Target, a DUF982 domain-containing protein from an unclassified Mesorhizobium: MTALRRFERPVVVRVGRHSTERIVFDVNEAANILLRDLHRQTERRRVAMDACLQVLRGEAHPPAARRAFVAAALEPKILRSD

Starting nanobody, numbered sequentially along the chain: QVQLVESGGGLVQAGGSLRLSCAASGRTSIIIAMGWFRQAPGKERESVAAILLIGGIPHYADSVKGRFTISRDNSKNTVYLQMNSLKPEDTAVYYCAASRDFNYDDPSAYKYWGQGTQVTVSS

Folding the sequences together gives this model.
Amino acid sequence: MTALRRFERPVVVRVGRHSTERIVFDVNEAANILLRDLHRQTERRRVAMDACLQVLRGEAHPPAARRAFVAAALEPKILRSD
Amino acid sequence: QVQLVESGGGLVQAGGSLRLSCAASGRTSIIIAMGWFRQAPGKERESVAAILLIGGIPHYADSVKGRFTISRDNSKNTVYLQMNSLKPEDTAVYYCAASRDFNYDDPSAYKYWGQGTQVTVSS
């Protein structure tokens, strides 16, 4: 089950007031970040959350959610590496 | 800051059914998942079923798949466990739990717990 949600390559972001690095290994952690650390209600954020939920439903695979998460992280410039 | 109250436990014959309810109150806006755990005497607490309230996405332990169904009401403050085809090995105290974490199938993600309700399945 955990492997079905894992990203092929982790995504590194910086979040919070102190720009703490977070290494994002799977869809679940990406969803946590989208909920907690991306405060603006943007279209990219919505698309990324929907993509994560589709993977959790068994309706999609992690690469599409990873791409959407990366796109959402670029908007507030929190992406460190992908 | 979150209170969970279970109900619906009791004594039932093998092959029978019970429906457990768990009502959440307090600061419920922080909850994104709810689940059911159980503990039999002398055994470790184990996950039974969980539901991600965002999207209504369930998860089940292998031992209960096809027999138990987790669901929620439209308010997202109450979850249910429909337990069918009950077996004596389902006998346990059943606990409701809640999580703020999308890792809803990981027991360590659950920080809020009810007091438990006894389910006893006689042969």

All structures and binding outcomes here are computed, not measured.

## Variant 1: F102W

Binder F102, in CDR3, is enlarged to tryptophan. The phenylalanine lies against target N28, A31, N32, L35 and M49, and its backbone hydrogen-bonds to N28 and N32. Predicted binding to the target after F102W: sharply reduced. The variant has no reliable bound arrangement, which suggests that the site cannot accommodate the larger indole ring. The starting design remains the running best.

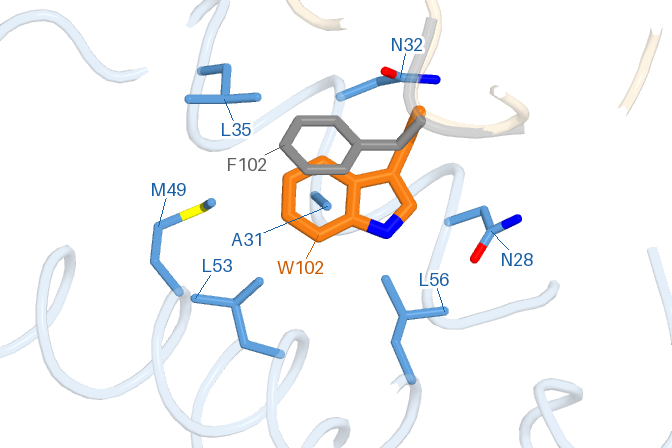
F102W, with the old side chain in gray, the new one in orange, and target residues including N28, N32, L35 and M49 in blue. Dashes in these pictures mark polar contacts in a single prediction; a bond that most other predictions lack is treated as absent in the text.

## Variant 2: P107E

Binder P107, a CDR3 residue with no consistent target contact, becomes glutamate. P107E vs. the running best: predicted to be stronger. The glutamate makes no consistent contact either, so contacts at this position do not explain the gain. Freeing the loop from proline's constraint or adding negative charge might help. P107E is carried forward.

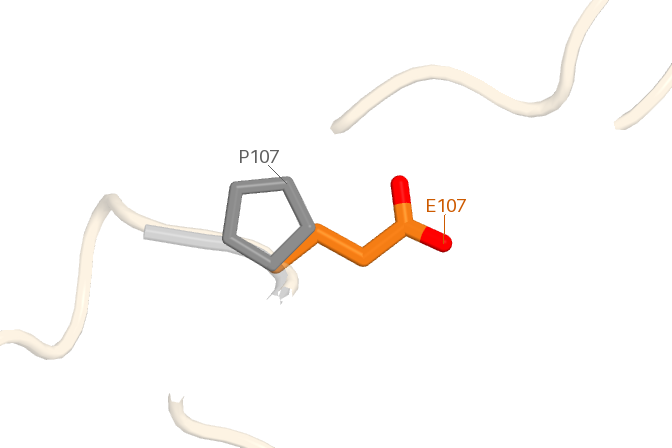
P107E, with no target residue near enough to be shown.

## Variant 3: G55I

In CDR2, binder G55, which only grazes target R57, becomes isoleucine. The binder bearing G55I is predicted to engage the target less tightly than the running best does. The new side chain meets target L53, L56 and R57, but binder I54, I57 and N103 lose their contacts with target L53, L56 and N28, respectively. The added packing seems to come at the expense of the existing fit, and glycine stays.

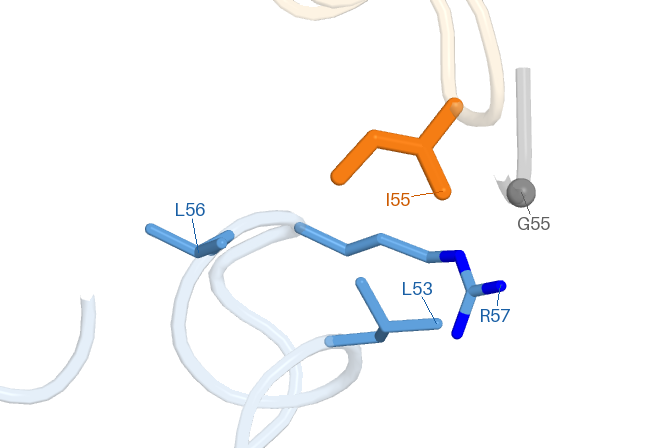
G55I beside target L53, L56 and R57.

## Variant 4: I57F

Binder I57, the CDR2 residue resting on target L53, L56 and R57, becomes phenylalanine. Computed against the running best, I57F is strongly negative for binding. Of those three partners, the ring keeps only R57. Elsewhere, binder L52 gains target L56, binder F102 gains target L53 and L56, and binder N103 leaves target N28. The ring probably fits this patch poorly and shifts the binder. The substitution is dropped.

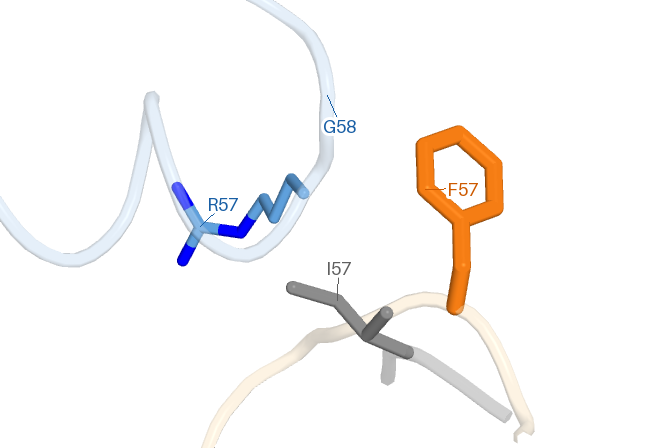
I57F near target R57 and G58, with the old binder superimposed on the new pose.

## Variant 5: D105E

Binder D105, in CDR3, forms a salt bridge with target R5 and is lengthened to glutamate. With this modification, the binder's predicted affinity holds about steady. The salt bridge persists, although binder N103 loses its packing against target N28. Either acid appears able to reach the flexible arginine. The running best keeps aspartate.

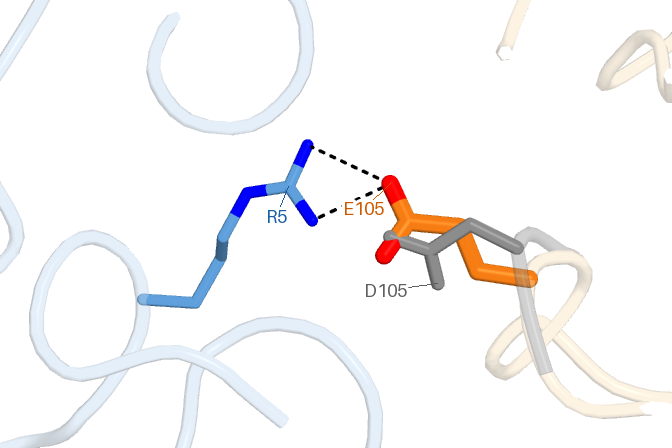
D105E beside target R5.

## Variant 6: I57W

Tryptophan replaces binder I57, which contacts target L53, L56 and R57. With I57W, the modelled complex seems far more loosely bound. No dependable pose emerges. Together with I57F, this suggests that a broad aromatic ring is a poor stand-in for the compact, branched isoleucine, which is retained.

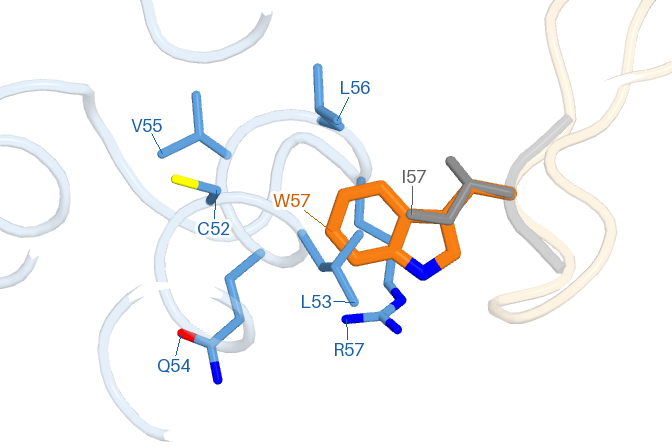
I57W superimposed on the earlier design's pose, alongside target residues C52 through R57.

## Variant 7: I32Y

Binder I32, in CDR1, sits against target L35 and is changed to tyrosine. Predicted binding after I32Y: greatly reduced. The binder can no longer be placed on the target with confidence. Target L35 also touches binder F102, so a long phenol side chain may crowd a closely fitted region. The running best is unchanged.

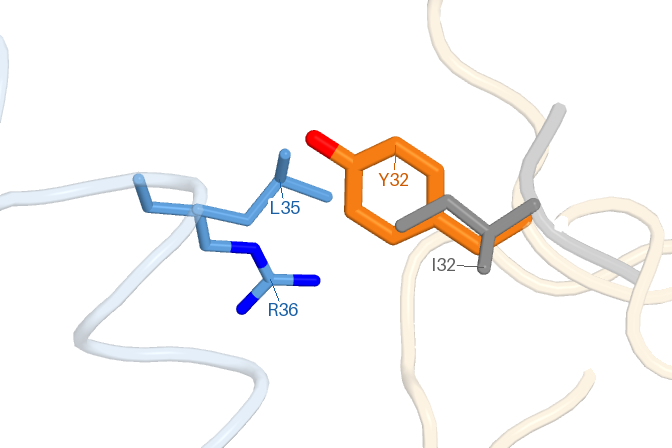
I32Y near target L35 and R36.

## Variant 8: I57N

Binder I57 becomes asparagine, putting an amide where isoleucine meets target L53, L56 and R57. I57N vs. the running best: much weaker in the prediction. The bound arrangement is too uncertain to assign contacts. Asparagine is close to isoleucine in size, so bulk alone cannot account for all three results here. The target leucines likely call for both a nonpolar surface and a suitable shape. Isoleucine stays.

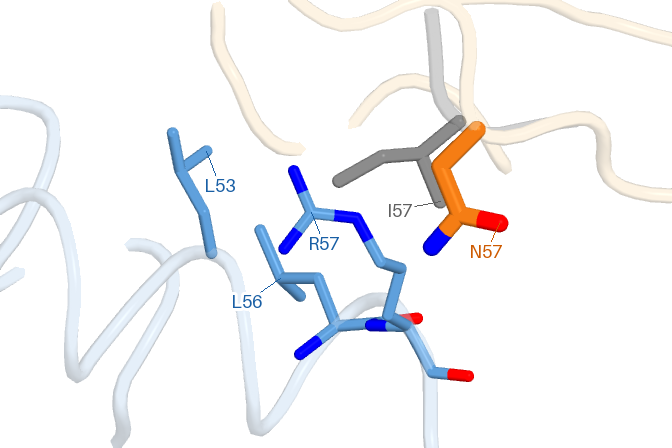
I57N overlaid on the earlier design's pose, with target L53, L56 and R57.

## Variant 9: Y104F

Binder Y104, a CDR3 residue that just brushes target R5, loses its hydroxyl. The binder bearing Y104F is expected to hold the target less tightly than the running best does. Phenylalanine touches R5 just as lightly, but the running best's salt bridge between binder D101 and target R36 disappears. The hydroxyl may therefore act indirectly, by supporting the shape of CDR3. Tyrosine is kept.

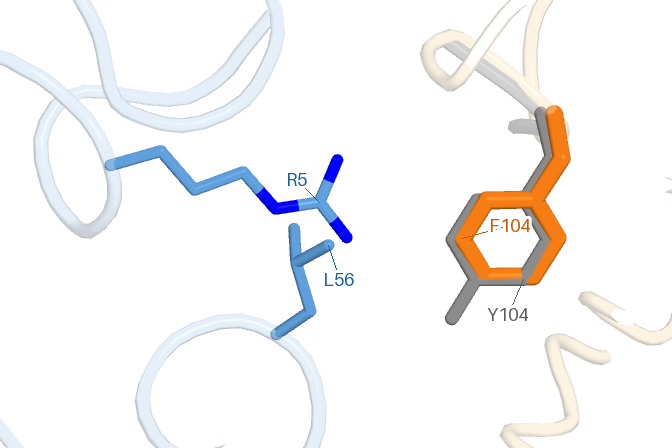
Y104F with target R5 and L56.

## Variant 10: R100D

Binder R100, in CDR3, hydrogen-bonds through its backbone to target R36, and aspartate reverses its charge. The computed outcome of R100D against the running best is positive for binding. The backbone bond remains and no new contact appears. The likely reason is electrostatic, since a negative charge replaces a positive one near a target arginine. R100D joins P107E in the running best.

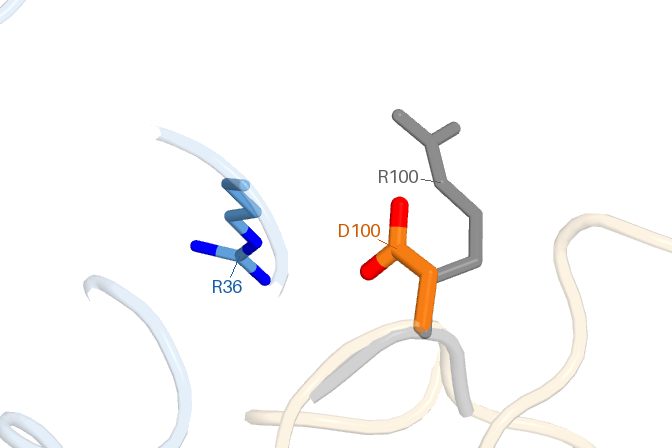
R100D beside target R36.

## Variant 11: L52F

Binder L52, in CDR2, makes only glancing contact with target L53 and L56. It is changed to phenylalanine, and predicted affinity falls steeply. The ring settles on target L56, binder F102 gains target L53 and L56, and binder D100 forms a salt bridge with target R36. However, binder I32 leaves target L35, and binder I54 and I57 both leave target L53. The extra bulk appears to pry these isoleucines away, at a cost the new contacts do not repay. Leucine stays.

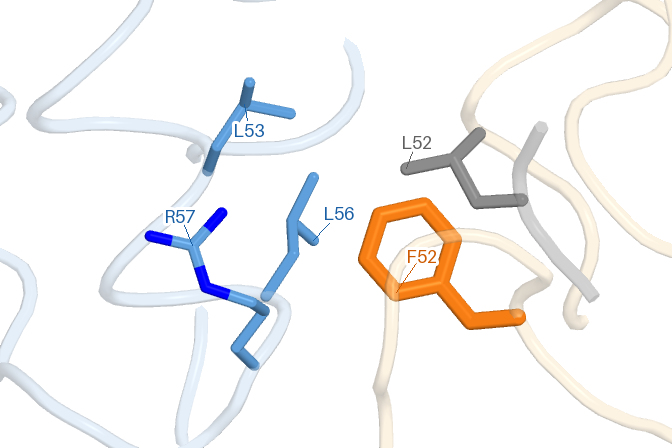
L52F near target L53, L56 and R57.

## Variant 12: D100T

Neutral threonine replaces binder D100, whose backbone bonds to target R36. With D100T, the predicted complex seems more loosely bound. Threonine makes the same backbone hydrogen bond as arginine and aspartate. Aspartate's advantage over both thus plausibly comes from its charge, and it remains in the running best.

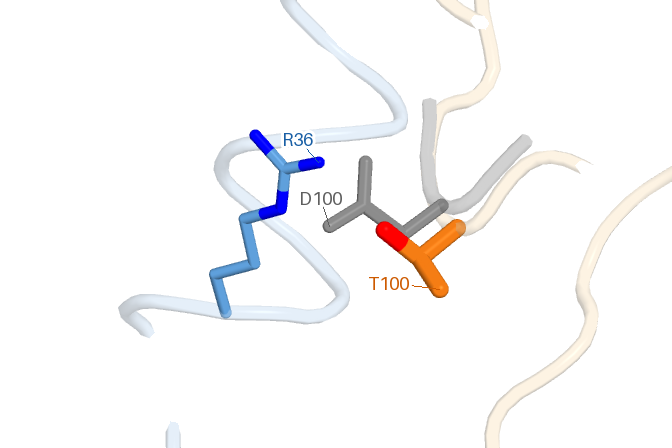
D100T beside target R36.

## Variant 13: F102W

F102W recurs, now in a binder carrying P107E and R100D. The phenylalanine still nestles among target N28, A31, N32, L35 and M49, with backbone bonds to both asparagines. Computed binding after F102W: again sharply reduced. As before, there is no trustworthy pose, so the two acidic substitutions apparently do not offset the misfit. Phenylalanine is retained.

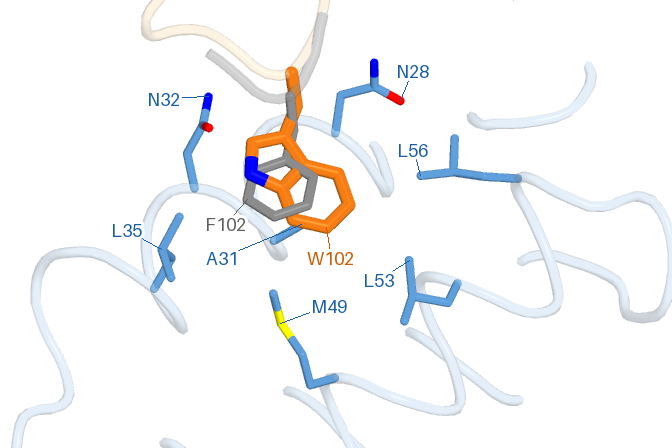
F102W among target residues including N28, A31, N32, L35 and M49.

## Variant 14: F102L

Binder F102 becomes the smaller leucine, at the same site between target N28, A31, N32, L35 and M49. F102L vs. the running best: predicted to be far weaker. This variant also lacks a well-defined bound position. With both larger and smaller hydrophobic residues faring badly, the site seems to need the size and flat shape of a phenyl ring. The substitution is dropped.

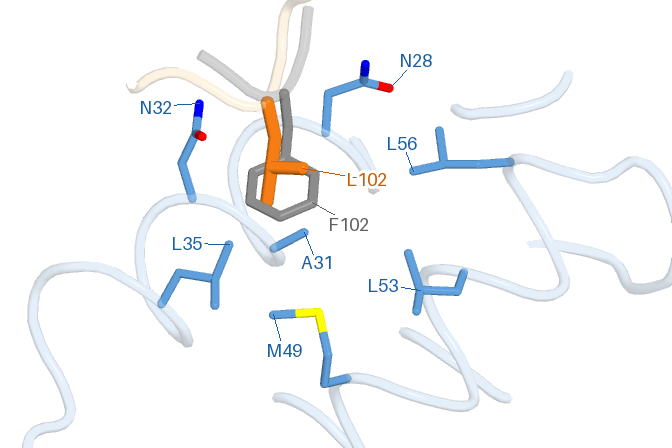
F102L among target residues including N28, A31, N32, L35 and M49.

## Variant 15: N103Y

Binder N103, in CDR3, leans on target N28 and is changed to tyrosine. The binder bearing N103Y is predicted to engage the target more tightly than the running best does. Tyrosine lies across target D26, N28 and E29, and hydrogen-bonds to D26 and to the backbone of E29. A broad ring tipped with a hydroxyl probably suits this polar surface by supplying both packing and hydrogen bonds. N103Y is carried forward.

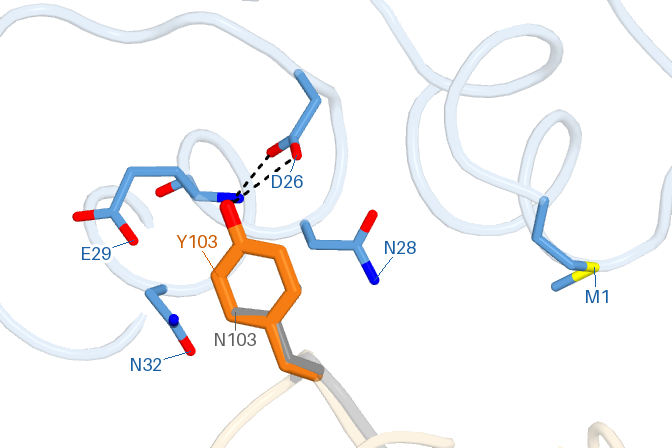
N103Y with target M1, D26, N28, E29 and N32.

## Variant 16: H59W

Binder H59, in CDR2, has marginal contact with target M1 and becomes tryptophan. Computed against the running best, H59W is essentially flat for binding. The tryptophan finds no lasting partner on the target, which suggests that this position is peripheral. Histidine is kept.

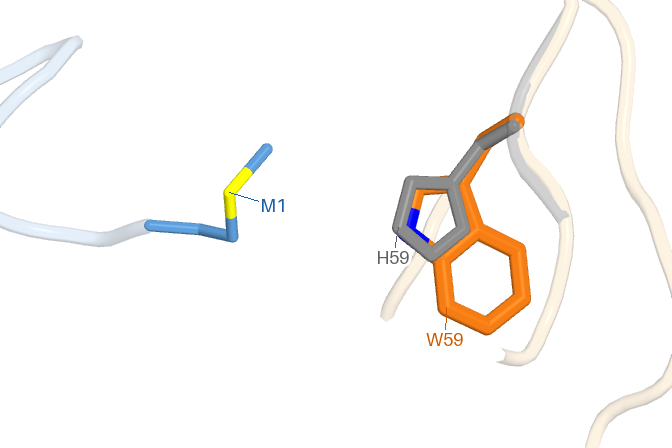
H59W near target M1.

## Variant 17: G55L

In the running best, binder G55 now makes a backbone hydrogen bond to target R57. Leucine takes its place, and modelled affinity falls sharply. The leucine contacts target L53, while the backbone bond is lost and binder I57 comes off L53. Binder F102 gains target L53 and binder D100 gains a salt bridge with target R36. As with G55I, the added side chain may compete with binder I57 for the target leucines. Glycine stays.

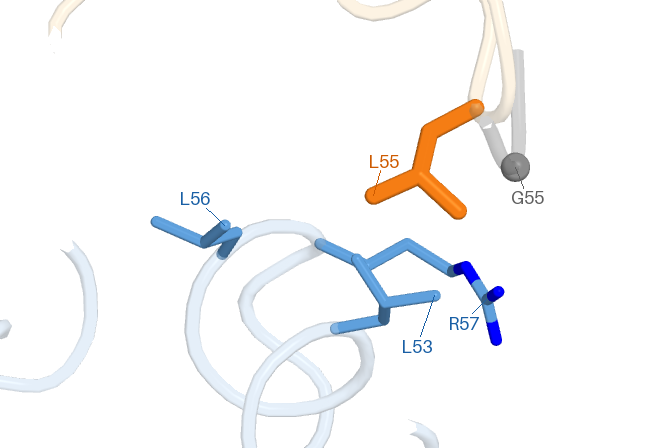
G55L beside target L53, L56 and R57.

## Variant 18: G55Y

Tyrosine replaces binder G55, the glycine whose backbone bonds to target R57. With G55Y, the modelled complex seems about as tightly bound. The ring rests on target L53, which binder I54 no longer packs against. The bond to R57 is lost, as is the one from binder Y103 to the backbone of target E29.

Neither bulk nor loss of the R57 bond is therefore enough to explain the earlier results at this position. Unlike isoleucine and leucine, tyrosine leaves the contacts of binder I57 intact, which may be why it is tolerated. It is not carried forward.

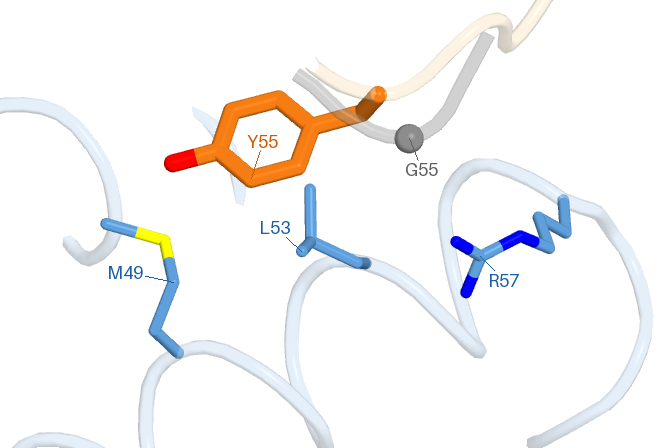
G55Y with target M49, L53 and R57.

## Final design

The overall best carries P107E, R100D and N103Y. It is predicted to bind far better than the starting nanobody, with a confidently modelled interface.

Final sequence: QVQLVESGGGLVQAGGSLRLSCAASGRTSIIIAMGWFRQAPGKERESVAAILLIGGIPHYADSVKGRFTISRDNSKNTVYLQMNSLKPEDTAVYYCAASDDFYYDDESAYKYWGQGTQVTVSS

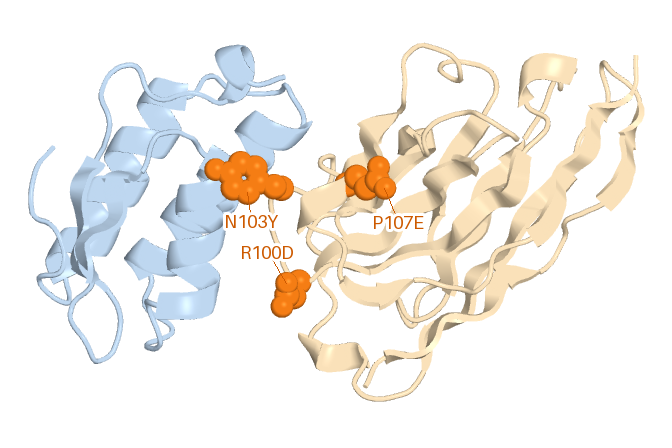
The whole final complex, with the target in pale blue, the binder in pale orange, and the side chains changed by P107E, R100D and N103Y as orange spheres.

## What the predictions favor

The predictions favor an interface centered on binder F102, which packs among target N28, A31, N32, L35 and M49. Aliphatic side chains flank it: binder I32 on target L35, binder I54 on target L53, and binder I57 on target L53, L56 and R57.

Around this core, they favor tyrosine at binder position 103, reaching target D26 and E29, and acidic CDR3 residues near the target's arginines. Binder D100 and D101 sit by target R36, with D101 forming the salt bridge and also bonding to target N32. Either acid at binder position 105 pairs with target R5. Binder Y104 is preferred to phenylalanine and E107 to proline, despite little or no direct contact.

The binder substitutions to avoid are tryptophan or leucine at 102, phenylalanine, tryptophan or asparagine at 57, tyrosine at 32, phenylalanine at 52, and isoleucine or leucine at 55, where glycine is sufficient. Against this target, the predicted gains come from refining the charge and polar contacts of CDR3 while leaving the hydrophobic core undisturbed.